# Substitutions in a minibinder against a DUF3189 family protein

Our target was a DUF3189 family protein from Eubacteriales: MKVIYCGYRGTYGAYLMAALHAGVYKGDRLPNNQLIKGHFEMCRLYGEQYGNLIYVGVDEELREIYALGCKRFFSVIQRAQTHMNRIFKLDEELYHIDVGRIEGVLPRVIGFLLAHGVNSRFCEKLFYYWFGHKYRCLAKAVNEEKQRLKEARQSNKER

We began with this minibinder: MEEEKKKKAKELAERVLKALENRDKEELKRLREEIQRMYRETDDQSEFGYRLAIALEFLNFALLNGKDPKEVAKYFRRAFFE

Folding the sequences together gives this model.
Amino acid sequence: MKVIYCGYRGTYGAYLMAALHAGVYKGDRLPNNQLIKGHFEMCRLYGEQYGNLIYVGVDEELREIYALGCKRFFSVIQRAQTHMNRIFKLDEELYHIDVGRIEGVLPRVIGFLLAHGVNSRFCEKLFYYWFGHKYRCLAKAVNEEKQRLKEARQSNKER
Amino acid sequence: MEEEKKKKAKELAERVLKALENRDKEELKRLREEIQRMYRETDDQSEFGYRLAIALEFLNFALLNGKDPKEVAKYFRRAFFE
Repeated sequence: MKVIYCGYRGTYGAYLMAALHAGVYKGDRLPNNQLIKGHFEMCRLYGEQYGNLIYVGVDEELREIYALGCKRFFSVIQRAQTHMNRIFKLDEELYHIDVGRIEGVLPRVIGFLLAHGVNSRFCEKLFYYWFGHKYRCLAKAVNEEKQRLKEARQSNKER
Repeated sequence: MEEEKKKKAKELAERVLKALENRDKEELKRLREEIQRMYRETDDQSEFGYRLAIALEFLNFALLNGKDPKEVAKYFRRAFFE
């Protein structure tokens, strides 16, 4: 099974939730400023790439964890990738998670400003605000998704 | 963070940056493996653990996610040295 966190961009919320799921970031506490700055620079590096899976890691059950930028087209990407696997006879289940509801609109604004050459120090301040405001909410959502996957597996085993 | 771990983290970051700037994919692969091993042995909520995790993320972009190592180097430098 592949777990795919889909956001507007494959960075920001999608990558952060994928990293939390894969155990790259741990704990309920807000990370230090070094981690937050590193994550901001990764978002700048990645820029405006959509439709490409970003490999993040594996979870404790050895599921591969990815991030994906799909703008507002979560359902289209979900169906397309599921159908491609069937057409090519790949026996791997895909599990898509819609991050766009949860990450809010601020990542879209930050990415837009960076793409248009706005002062990166200002964008970094916005990024710190967003990260501090959303981190625990995103981490909680990841734990809920991991619990849903665990419960689904147990239900299947009991049948 | 202990002074020994700070020195190690700085040395690793310098090696990664140099390998990125030279597009030395073989060294990048070796560094990724070395850093992964250290990360597994380190408390991942420590400052050293976080630095290793960030470095792995940048290495993944250069090795696995299709980014030009020289482009990755620009942002790696900003994350670790600026």

Every structure and outcome here was predicted by computation, and none was verified by measurement.

## R78E

Binder R78, in helix 4, touched target E41, hydrogen-bonded through its backbone to K37, and sat near the similarly charged R44. Introduced into the starting design, our current lead, R78E produced a large loss in predicted binding. No reliable pose emerged, so we could not tell why relieving an apparent repulsion failed.

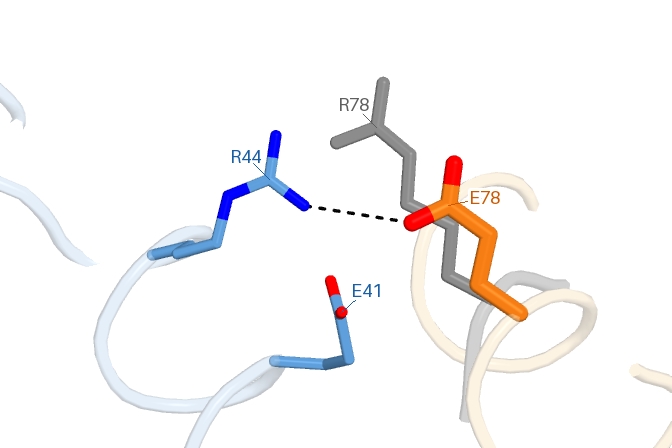
R78E, with the old side chain gray, the new one orange, and target E41 and R44 blue. Each close-up shows one of several predicted models, with close polar atoms joined by dashes; some don't hold up in repeat predictions, and the text doesn't count them.

## I54Y/E71F

Binder I54, in helix 3, rested against target Q34 and L35, while E71, in helix 4, met target L45. We evaluated I54Y/E71F, and the variant was predicted to bind far more loosely than the current lead. Its placement was uncertain, and neither substitution could be singled out.

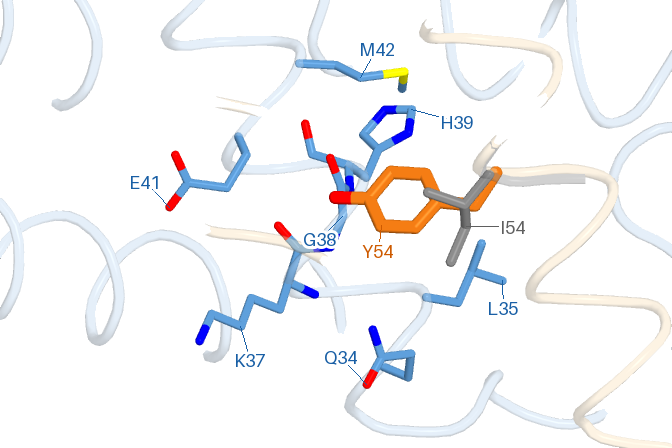
I54Y laid onto the earlier pose, near target Q34, L35 and G38.

## F58L/A79I

Binder F58, in helix 3, covered target E41, M42 and L45. A79, in helix 4, touched target E41 and bonded through its backbone to Q34. Against F58L/A79I, the current lead remained by far the better predicted binder. There was no trustworthy arrangement to explain why.

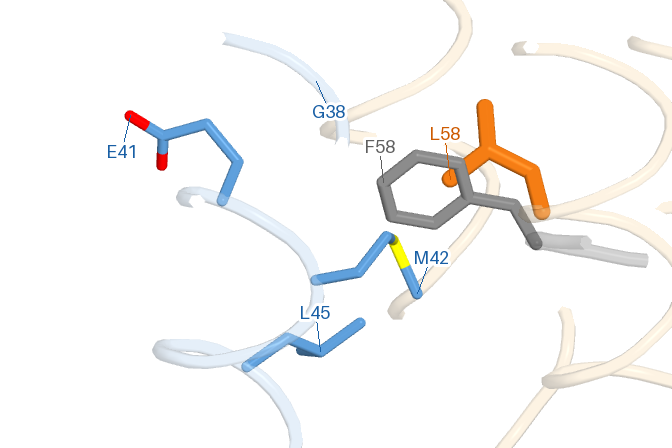
F58L beside target E41, M42 and L45.

## L64N/F80M

Binder L64, in helix 3, leaned on target Y55, and F80, in helix 4, grazed target Q34. L64N/F80M produced essentially no change in predicted binding and was set aside. Both contacts persisted, although binder R51 left target Q34, suggesting fairly tolerant positions.

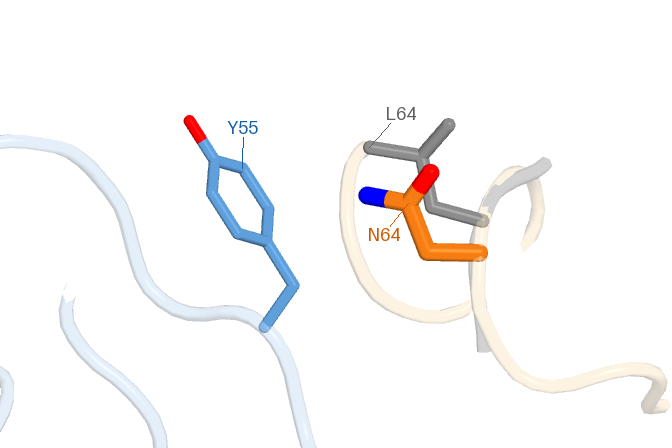
L64N beside target Y55.

## I54F/R78K

We returned to binder I54, against target Q34 and L35, and binder R78, against target K37 and E41. With I54F/R78K, the variant was a far looser predicted binder and could not be placed reliably. An aromatic ring may have crowded position 54, but neither ring was tested alone.

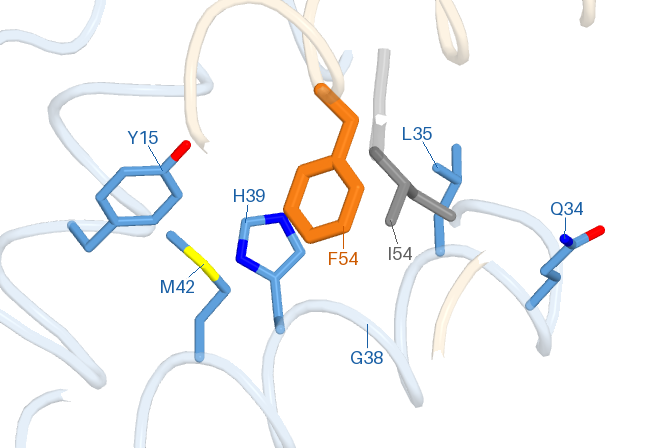
I54F near target Q34, L35, G38 and M42.

## R78P

Here proline replaced the binder arginine that met target K37 and E41. Against R78P, the current lead stayed the better predicted binder. P78 made no stable contact, and the binder shifted, gaining hydrogen bonds to target Y55 and A22 while losing some packing elsewhere. Proline, lacking a backbone amide hydrogen, probably disturbed helix 4.

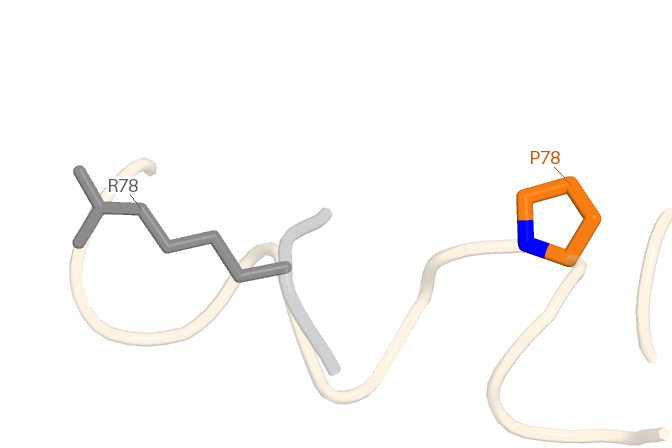
R78P, with the old binder laid onto the new pose and no target residue near enough to draw.

## Q45Y

Binder Q45, in a loop, lay against target K26. Introduced into the current lead, Q45Y produced a loss in predicted binding. The ring may have been too bulky, but without a dependable pose that remained a guess.

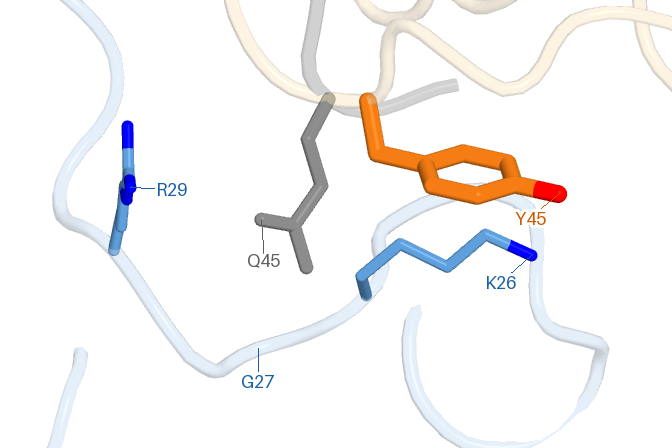
Q45Y near target K26, G27 and R29.

## Q45N/F80M

Binder Q45 touched target K26, you will recall, and binder F80 skimmed target Q34. We evaluated Q45N/F80M, and the variant, a tighter predicted binder, became the current lead. N45 brushed target G27 and R29, M80 still skimmed Q34, and binder Y39 gained packing against target V24 and K26, plus a backbone hydrogen bond to K26. The shorter N45 perhaps let this region settle, though neither substitution was isolated.

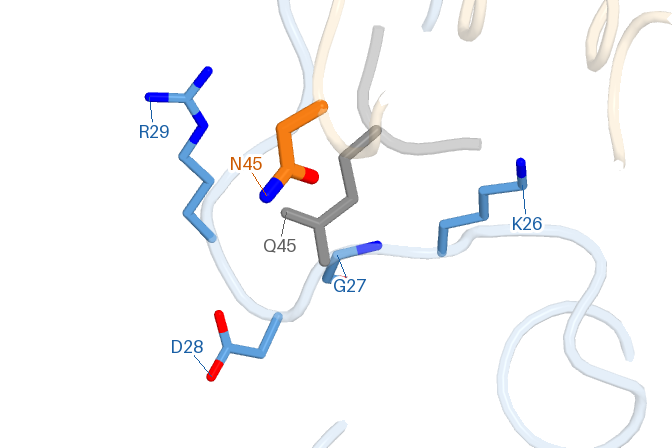
Q45N near target K26, G27, D28 and R29.

## Y39W/N45D

Binder Y39, in helix 2, hydrogen-bonded to the target backbone at V24 and K26, while binder N45 lightly touched target G27 and R29. Against Y39W/N45D, the current lead was expected to bind far better. D45 formed a salt bridge with target R29, but W39 only packed, without hydrogen bonds. Losing those bonds plausibly outweighed the new charge pair.

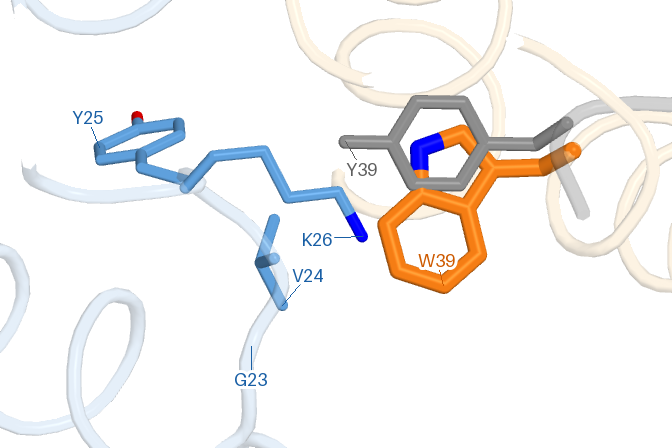
Y39W beside target G23, V24 and K26.

## Y75F

Binder Y75, in helix 4, lay across target E41, R44 and L45. Y75F produced about the same predicted binding and was not kept. F75 retained those contacts, although binder E71 left target L45, so the hydroxyl appeared dispensable.

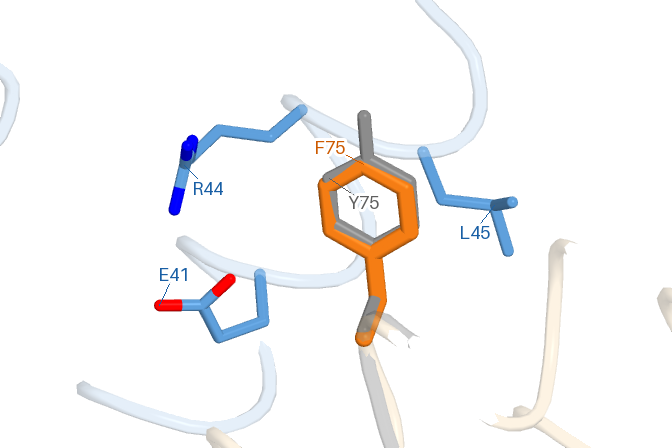
Y75F beside target E41, R44 and L45.

## F61W

Binder F61, in helix 3, nestled among the target's Y15, M42, L45, Y46 and I54. With F61W, the variant was a looser predicted binder than the current lead. Tryptophan touched the same residues, so the contacts offered no explanation; perhaps the larger ring strained the fit.

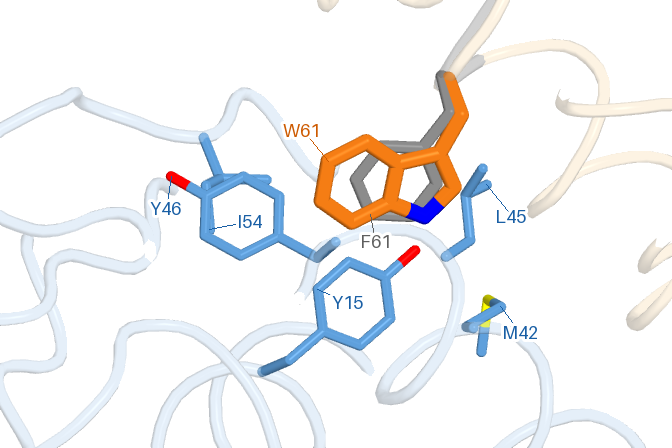
F61W among target Y15, M42, L45, Y46 and I54.

## F61A

Now alanine replaced that same binder phenylalanine, removing its ring from the target's hydrophobic patch. With F61A, the current lead was far outperformed in predicted binding, and the substitution was carried forward. A61 scarcely reached target L45 and Y46. However, binder N65 gained packing and a hydrogen bond with target Y46, and binder K67 bonded to target Q49, while binder E82 lost its bond to target K37. Removing bulk likely let the neighboring loop engage.

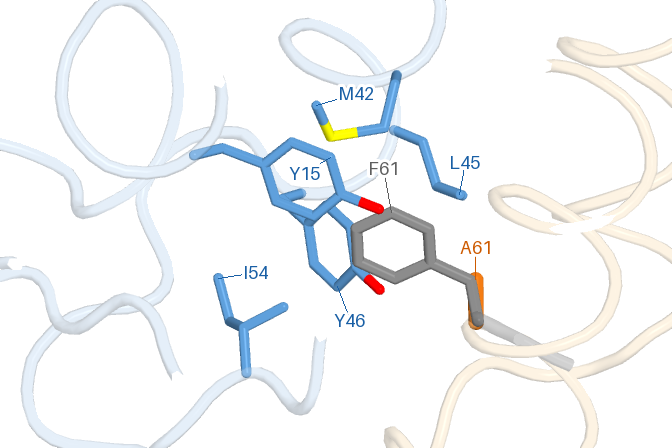
F61A among target Y15, M42, L45, Y46 and I54.

## I54R/A61G

Binder I54 now contacted target Q34, L35 and G38, and binder A61 grazed target L45 and Y46. I54R/A61G produced a loss in predicted binding. R54 kept L35 and G38, and G61 only brushed Y46. Binder R54 and R51 both lost target Q34, and binder Y50 lost target N32. Poorer packing or glycine's helix-loosening flexibility could have been responsible.

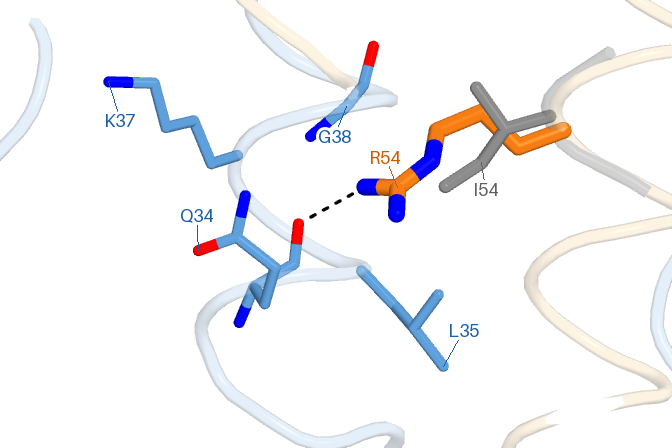
I54R near target Q34, L35 and G38.

## L64F

Binder L64 still rested on target Y55. We evaluated L64F, and the variant was predicted to bind about as tightly as the current lead, which stayed. F64 kept that contact, and binder N60 gained a hydrogen bond to the backbone of target V56. Again, the position seemed permissive.

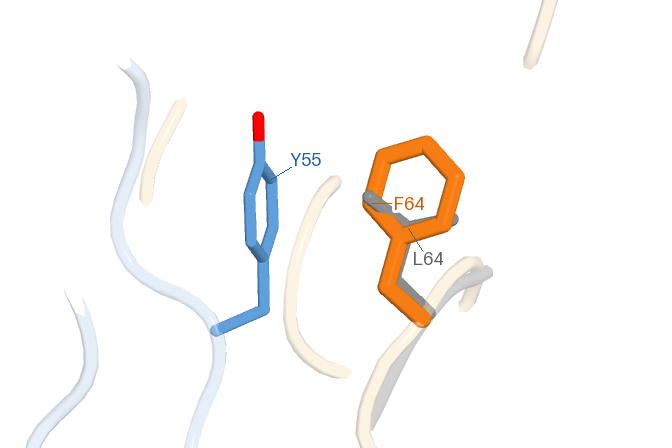
L64F beside target Y55.

## V72W

Binder V72, in helix 4, touched target L45. Against V72W, the current lead was much the better predicted binder. W72 reached target Y46 as well, and binder N45 met target R29, but binder K67 lost its packing against target L45. The large ring probably intruded on the loop carrying K67.

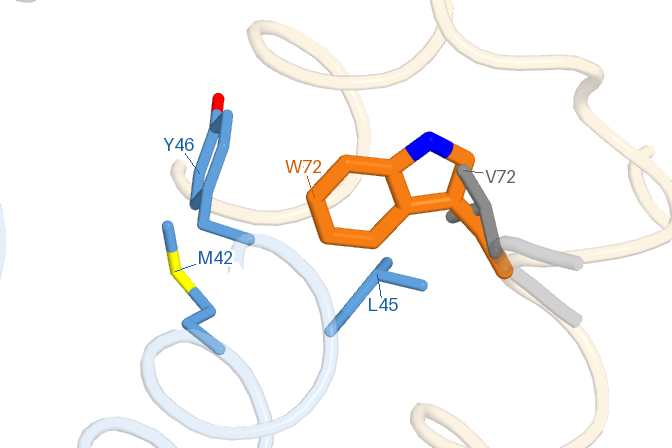
V72W near target M42, L45 and Y46.

## Y75L

Binder Y75 by now lay against target R44 and L45. Introduced into the current lead, Y75L produced a loss in predicted binding. L75 kept both partners, and new contacts included a salt bridge from binder R78 to target E41. Those contacts did not explain the loss; a flat ring may simply have covered this surface better.

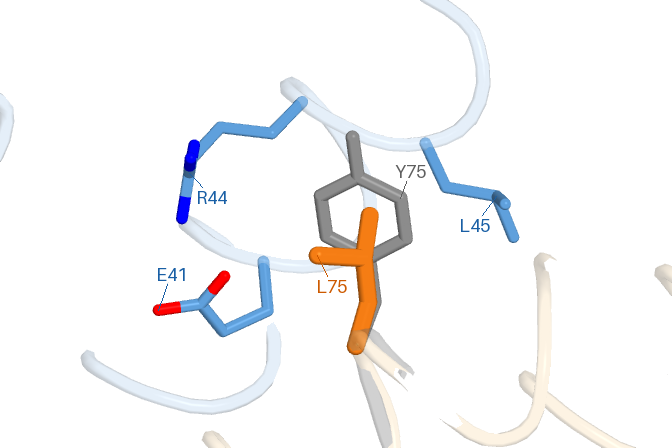
Y75L beside target E41, R44 and L45.

## E57M

Binder E57, in helix 3, pressed against target Y15 and Y25 and hydrogen-bonded to Y25. With E57M, the variant was a tighter predicted binder and became the current lead. M57 kept both tyrosine contacts without that bond. Binder N45 gained target R29, and binder M80 bonded through its backbone to target Q34, while binder Y39 lost packing against target K26. Methionine likely suited these aromatic neighbors by avoiding the cost of burying a charge.

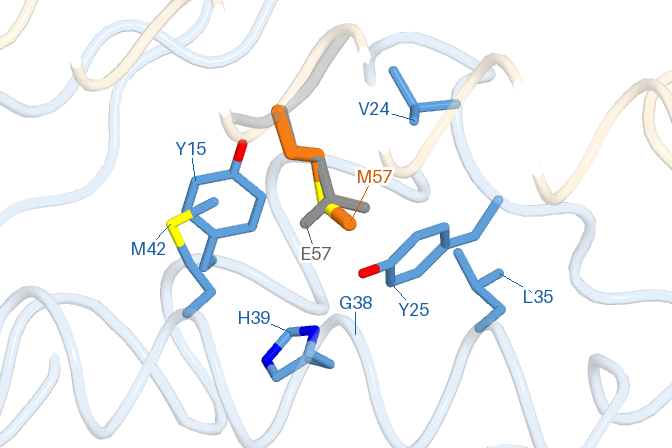
E57M near target Y15, Y25 and M42.

## Q45N/E57M/F61A/F80M together

The best design overall carried these four substitutions: MEEEKKKKAKELAERVLKALENRDKEELKRLREEIQRMYRETDDNSEFGYRLAIALMFLNAALLNGKDPKEVAKYFRRAMFE

It was predicted to bind far better than the starting design, with a confidently modelled interface.

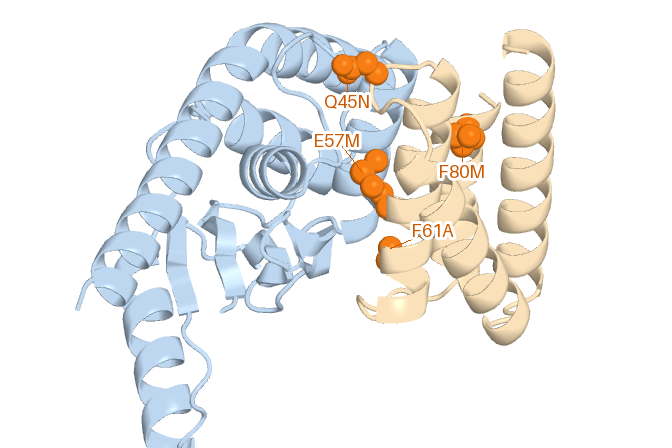
The final complex, with the target pale blue, the binder pale orange and the substituted side chains as orange spheres.

So what did this target want? Along binder helix 3, the predictions favored methionine at 57 against the target's tyrosines and a small alanine at 61, with N65 and K67 in the following loop reaching target Y46 and Q49. Hydrophobic I54 and F58 stayed in the binder, although their replacements were tested only in pairs, and position 64 seemed tolerant.

Elsewhere on the binder, the predictions favored a hydrogen-bonding tyrosine at 39, asparagine at 45 together with methionine at 80, compact valine at 72, an aromatic ring at 75 and arginine at 78. They argued against tryptophan at 61 or 72, tyrosine at 45, and glutamate or proline at 78. Above all, they favored leaving room beside target L45 and Y46, even at the price of a side chain's own contacts.